The target is coenzyme PQQ synthesis protein D (PqqD).

Target sequence: MVEHKDMTDTSTVVASDGVTSTEIEGEHVLLDLDEGIYYGLNSVGGAIWKELQEPTSVEAIVRAITDAYDVGREECREDVLALLADLQDNGLVDVREA

Starting nanobody, numbered sequentially along the chain: QVQLVESGGGLVQAGGSLRLSCAASGSILPRNERGWYRQAPGKQRELVATIDSDGDIEYADSVKGRFTISRDNAKNTVYLQMNSLKPEDTAVYYCRHVDFYHHMFKIYWGQGTQVTVSS

Backbone model:
């Protein structure tokens, strides 16, 4: 999905309006209301998802995660981009160019 | 999208056997899990059996030795062979498929098939 892989560190991303989520002990369950599909996120995915509840950027997400967890910046960036691509492919996030 | 089609349910006498099938249509991820869950009237949905893409299998204690889960990867189908059926096995049986991403998993449920075991 070429347009989804054009995301940059400064692209604006946000959770899609049609997605409802709930958190139980640091894990998230997502429901796509339009498709009726459930998703789960592990604790890393949940932390990233929390940053997506307001418009943000890859750069800001990486900063928030590396400030809170003992993880390398480049490794974190790769995880963030991979999850965002998966979320975008499933219609769970919107990407806006500022 | 993946769609799941269950079949094989029905009415059977105690001590009898049934074989449930769960066929998936669409593309599935290499890392996945499929399983059977059941829900009796007035009870919560409970795990019966699962099999993952590594071949690891789990059974509920109440069905061990009587039920066997298996899969046919060529047909994208998972089976539940249910032997020595008891009235307490009566429930709607649901197939669940899970595709695993790095930090996310995607969950599909079938519509369910009724199993009724008469005493």

Every structure and binding outcome here comes from prediction, and none has been measured.

Q: What does p.Tyr101Arg do in the nanobody's CDR3 loop?

A: This candidate is predicted to bind much worse than the starting design, which remains the baseline. The binder's Tyr101 rests against Asp86 on a target helix. Arginine keeps that contact and adds a salt bridge, so the contacts do not explain the loss. Pairing opposite charges is no guarantee of improvement.

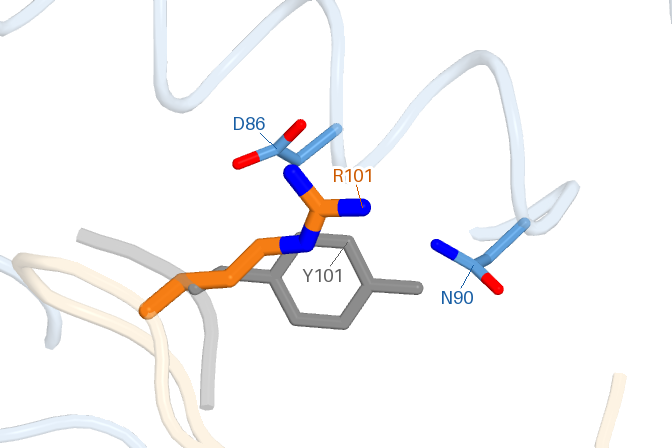
The p.Tyr101Arg substitution beside target Asp86 and Asn90, with the old side chain in gray, the new one in orange and target residues in blue. In every panel, a dashed line is a polar contact in that particular model; the text goes by what most predictions agree on, which may be fewer bonds.

Q: How does p.Tyr101Asn fare?

A: It too is predicted to bind much worse. The binder can no longer be placed reliably on the target, so there are no new contacts to read. Asparagine may offer too little surface to replace the ring against target Asp86.

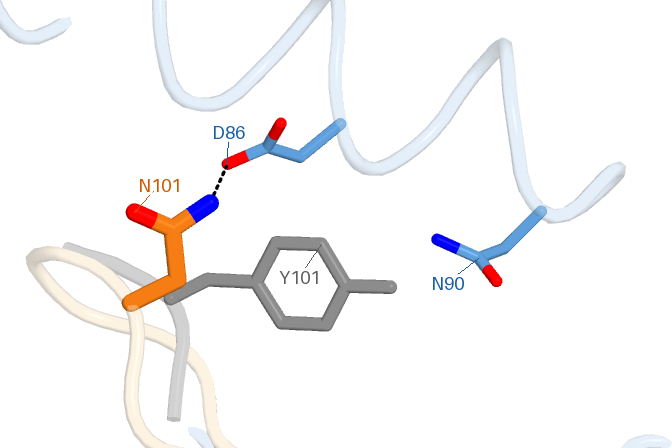
The p.Tyr101Asn substitution, with target Asp86 and Asn90.

Q: What happens when p.Tyr101Gln and p.Met104Arg come together?

A: The pair is predicted to bind far worse, and its position on the target is uncertain. In the baseline, binder Met104 lies against the target's Tyr39, Leu41, Asp86 and Leu87, a largely hydrophobic patch between strand and helix. A charge may be unwelcome there, but Tyr101 is lost too, so neither substitution can be singled out.

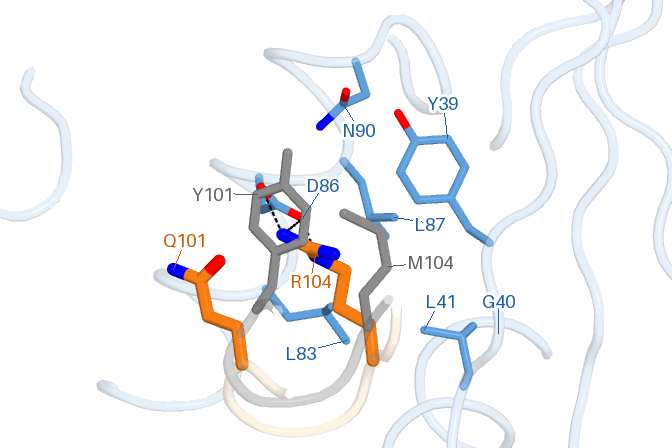
The p.Tyr101Gln and p.Met104Arg substitutions, with target Tyr39, Leu41, Asp86 and Leu87.

Q: And p.Met104Val on its own?

A: Much worse binding is predicted, again without a dependable model of the complex. Valine is hydrophobic, but short and branched. It probably cannot reach as far as methionine toward target Leu41 and Leu87.

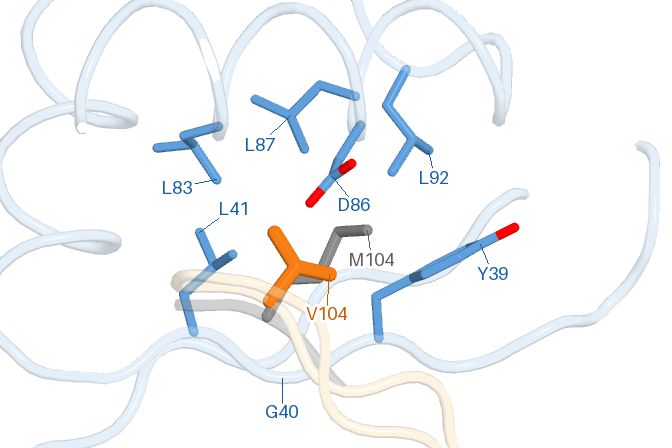
The p.Met104Val substitution, with target Tyr39, Leu41, Leu83 and Leu87.

Q: What about a ring at that position, p.Met104Phe?

A: This is predicted to bind worse, though the drop is smaller than with valine. Phenylalanine keeps methionine's partners and also touches target Leu83, while binder Trp109 picks up target Tyr38. The added contact brings no benefit, perhaps because a flexible chain fits this patch more comfortably than a rigid ring.

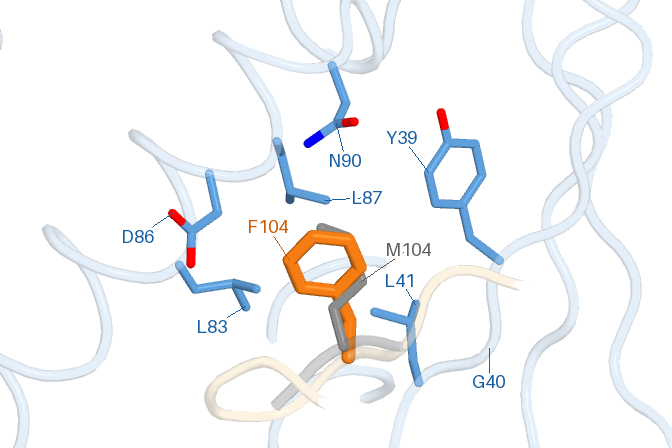
The p.Met104Phe substitution, with target Tyr39, Leu41, Leu83 and Leu87.

Q: How do p.Tyr101Leu and p.His102Ser perform together?

A: The candidate is predicted to bind worse. Leucine still lies against target Asp86. Binder His102 only grazes target Asn42, Ala82 and Asp86, and serine no longer reaches Ala82. Binder Lys106 also slips off target Ile37. Two smaller side chains may loosen the loop's fit, but their effects cannot be separated.

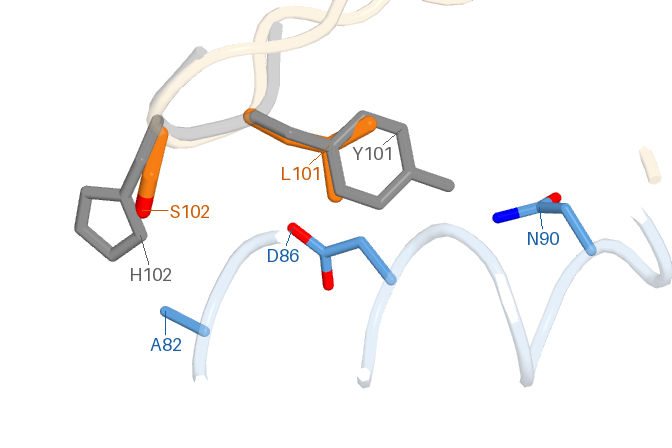
The p.Tyr101Leu and p.His102Ser substitutions, with target Ala82, Asp86 and Asn90.

Q: What comes of combining p.Phe105Tyr with p.Ile107Leu?

A: This pair is predicted to bind better, and both substitutions enter the baseline. The binder's backbone runs along a target strand here, with position 105 hydrogen-bonded to Gly40 and position 107 to Tyr38, and both bonds survive. Tyrosine still covers Gly40 and adds a hydrogen bond to target Glu27, while leucine gives up isoleucine's packing against Tyr38. The new bond is a tempting explanation, but neither substitution is tested alone.

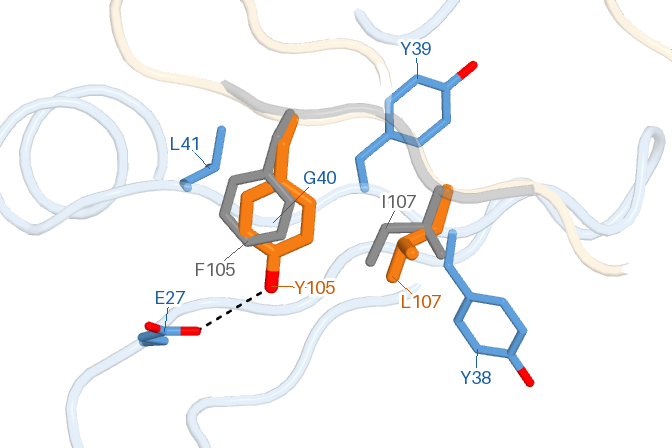
The p.Phe105Tyr and p.Ile107Leu substitutions, with target Glu27, Tyr38 and Gly40.

Q: Between those two positions, what does p.Lys106Ile do?

A: It is predicted to bind worse than the new baseline. Lysine lays its long chain across target Ile37 and Tyr39 and hydrogen-bonds to target Asn90. Isoleucine keeps only Tyr39. Binder Tyr105 and Tyr108 gain packing on target Glu27 and Ile37 respectively, but that apparently does not make up for lysine's reach and polar tip.

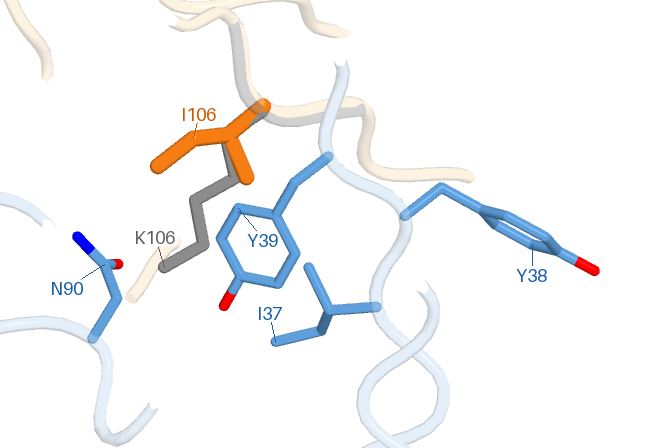
The p.Lys106Ile substitution, with target Ile37, Tyr39 and Asn90.

Q: How does the binder respond to p.His103Tyr?

A: The prediction is for worse binding. His103 nestles among the target's Asn42, Val44, Asp79 and Leu83, with both a backbone and a side-chain hydrogen bond to Asn42. Tyrosine preserves the packing and the backbone bond, but trades the side-chain bond for one to Asp79. This suggests that the site prefers the smaller ring and its link to Asn42.

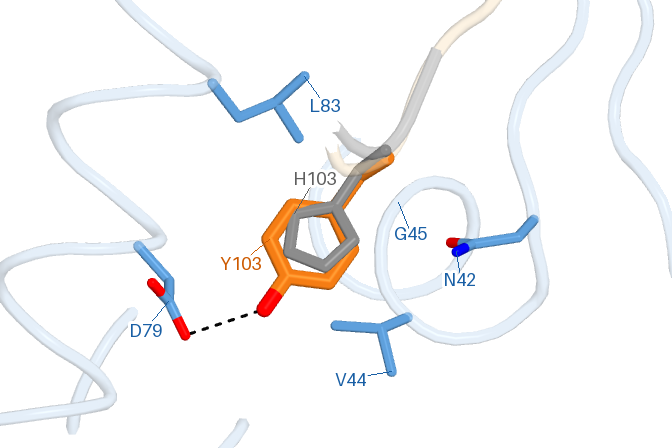
The p.His103Tyr substitution, with target Asn42, Val44, Asp79 and Leu83.

Q: What is the effect of p.Tyr105Asp?

A: This candidate is predicted to bind worse. Aspartate retains the backbone bond to target Gly40 but loses the packing there and the hydrogen bond to target Glu27. Its negative charge may also be repelled by Glu27. New contacts from binder Leu107 and Trp109, to target Tyr39 and Tyr38 respectively, do not rescue it.

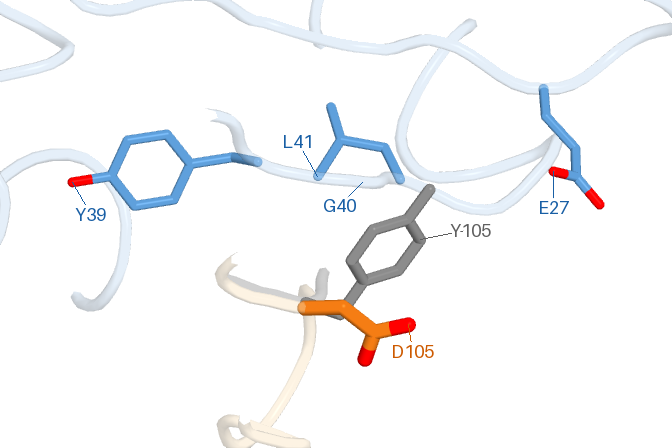
The p.Tyr105Asp substitution, with target Glu27 and Gly40.

Q: And p.Tyr105Gln?

A: It is predicted to bind about as well as the baseline, which keeps its tyrosine. Glutamine holds both the backbone bond and the packing at target Gly40, and binder Leu107 gains contact with target Tyr39. The Glu27 bond disappears without evident cost, so covering Gly40 with a neutral side chain may matter more than that bond.

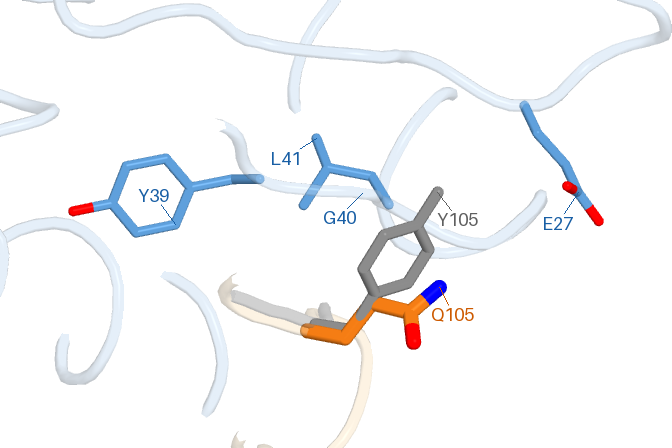
The p.Tyr105Gln substitution, with target Glu27, Tyr39 and Gly40.

Q: Where does p.Tyr101His with p.His103Phe lead?

A: Together they are predicted to bind far worse, and no trustworthy arrangement of the complex emerges. In this baseline, binder Tyr101 hydrogen-bonds to target Asn90 as well as resting on Asp86. The candidate replaces that residue and also removes the ring nitrogens with which His103 can bond to target Asn42. Either change could contribute.

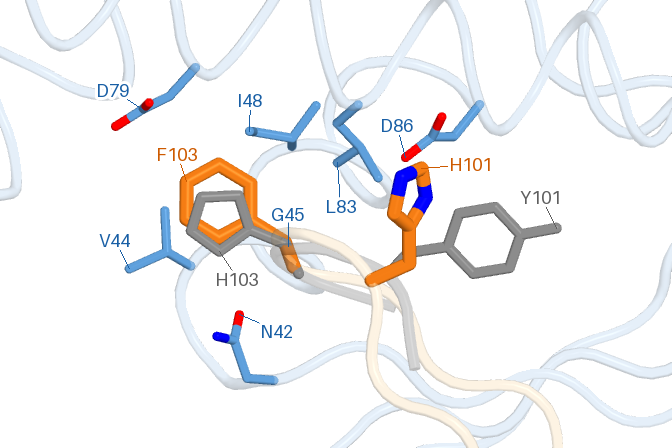
The p.Tyr101His and p.His103Phe substitutions, with target Asn42, Val44, Asp79 and Asp86.

Q: Toward the end of CDR3, what does p.Tyr108Phe change?

A: Predicted binding stays about the same, and the baseline stands. Both rings merely brush target Ile37, so the tyrosine hydroxyl seems to contribute little.

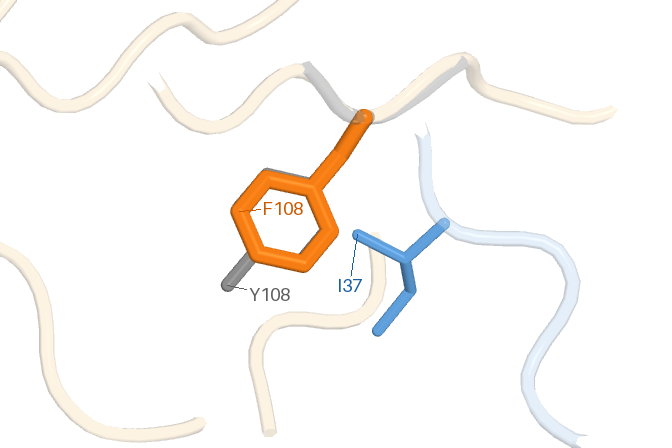
The p.Tyr108Phe substitution, with target Ile37.

Q: How does p.Tyr108Ile compare?

A: This candidate is predicted to bind better and becomes the baseline. Isoleucine packs against target Ile37, where the rings made only glancing contact. Binder Gln1 also settles against target Glu35, and binder Tyr105 against target Glu27. A compact, branched side chain probably fits this hydrophobic spot more closely.

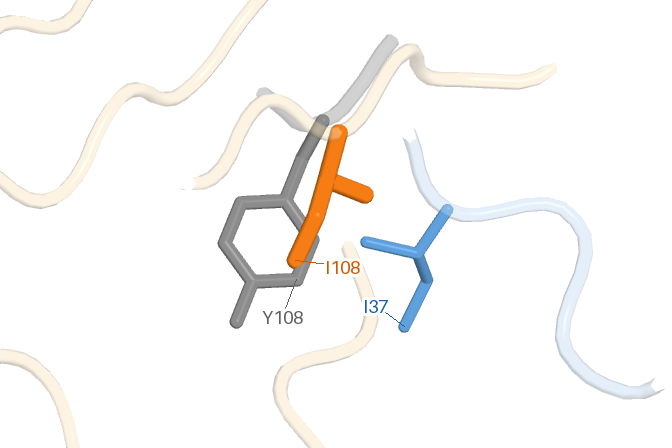
The p.Tyr108Ile substitution, with target Ile37.

Q: What does p.Tyr101His do as a single substitution?

A: It is predicted to bind worse, so tyrosine stays. Histidine still packs against target Asp86 and hydrogen-bonds to it, but loses the bond to target Asn90. Binder Met104 gains contact with target Leu83. As with arginine, a polar link to Asp86 fails to replace tyrosine, whose broad ring and hydroxyl may suit this helix surface better.

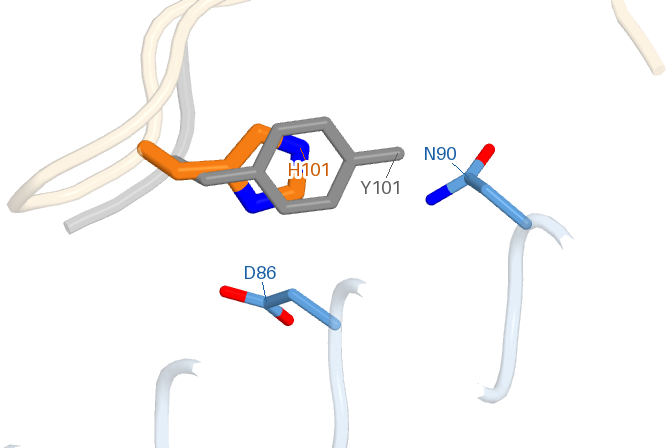
The p.Tyr101His substitution, with target Asp86 and Asn90.

Q: What follows from p.Lys106Thr?

A: Far worse binding is predicted, and lysine is retained. Threonine touches target Tyr39 but loses Ile37 and the hydrogen bond to Asn90, while binder Met104 comes away from Tyr39. Like isoleucine, it is branched near the backbone and probably too short to span this site.

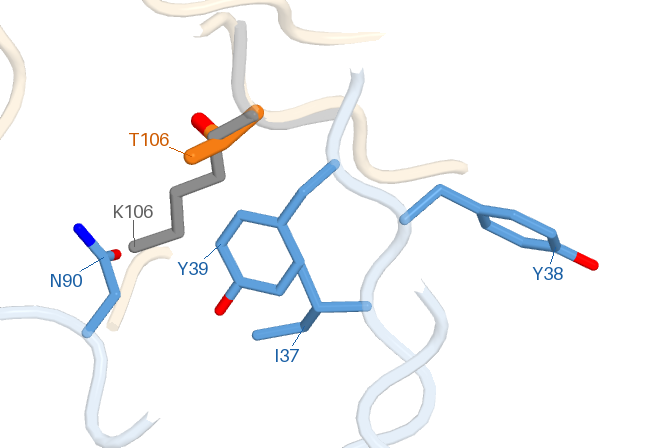
The p.Lys106Thr substitution, with target Ile37, Tyr39 and Asn90.

The best design overall carries p.Phe105Tyr, p.Ile107Leu and p.Tyr108Ile. It is predicted to bind better than the starting nanobody, with moderate confidence in the modelled interface.

Final sequence: QVQLVESGGGLVQAGGSLRLSCAASGSILPRNERGWYRQAPGKQRELVATIDSDGDIEYADSVKGRFTISRDNAKNTVYLQMNSLKPEDTAVYYCRHVDFYHHMYKLIWGQGTQVTVSS

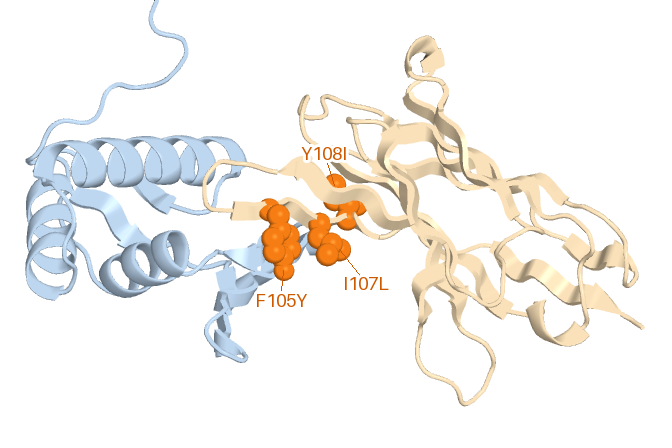
The whole final complex, with the target in pale blue, the binder in pale orange and the side chains that differ from the start as orange spheres.

What does PqqD want from a binder? The predictions favor a CDR3 that follows the target's strand, with backbone hydrogen bonds from binder positions 103, 105 and 107 to target Asn42, Gly40 and Tyr38. On the helical side, they favor tyrosine at 101 against target Asp86 and Asn90, histidine at 103 between target Asn42 and Asp79, and flexible, hydrophobic methionine at 104 against target Tyr39 and Leu41.

Along the strand, they favor a neutral residue at 105 that covers target Gly40, either tyrosine or glutamine, and a long lysine at 106 that crosses target Ile37 and Tyr39 to reach Asn90. Leucine is accommodated at 107, though its own contribution is unknown, and isoleucine at 108 does better against target Ile37 than either ring tried.

The predictions discourage short, branched side chains at 104 and 106, bulkier rings at 103 and 104, aspartate at 105, and giving up Tyr101 for a salt bridge or hydrogen bond to target Asp86.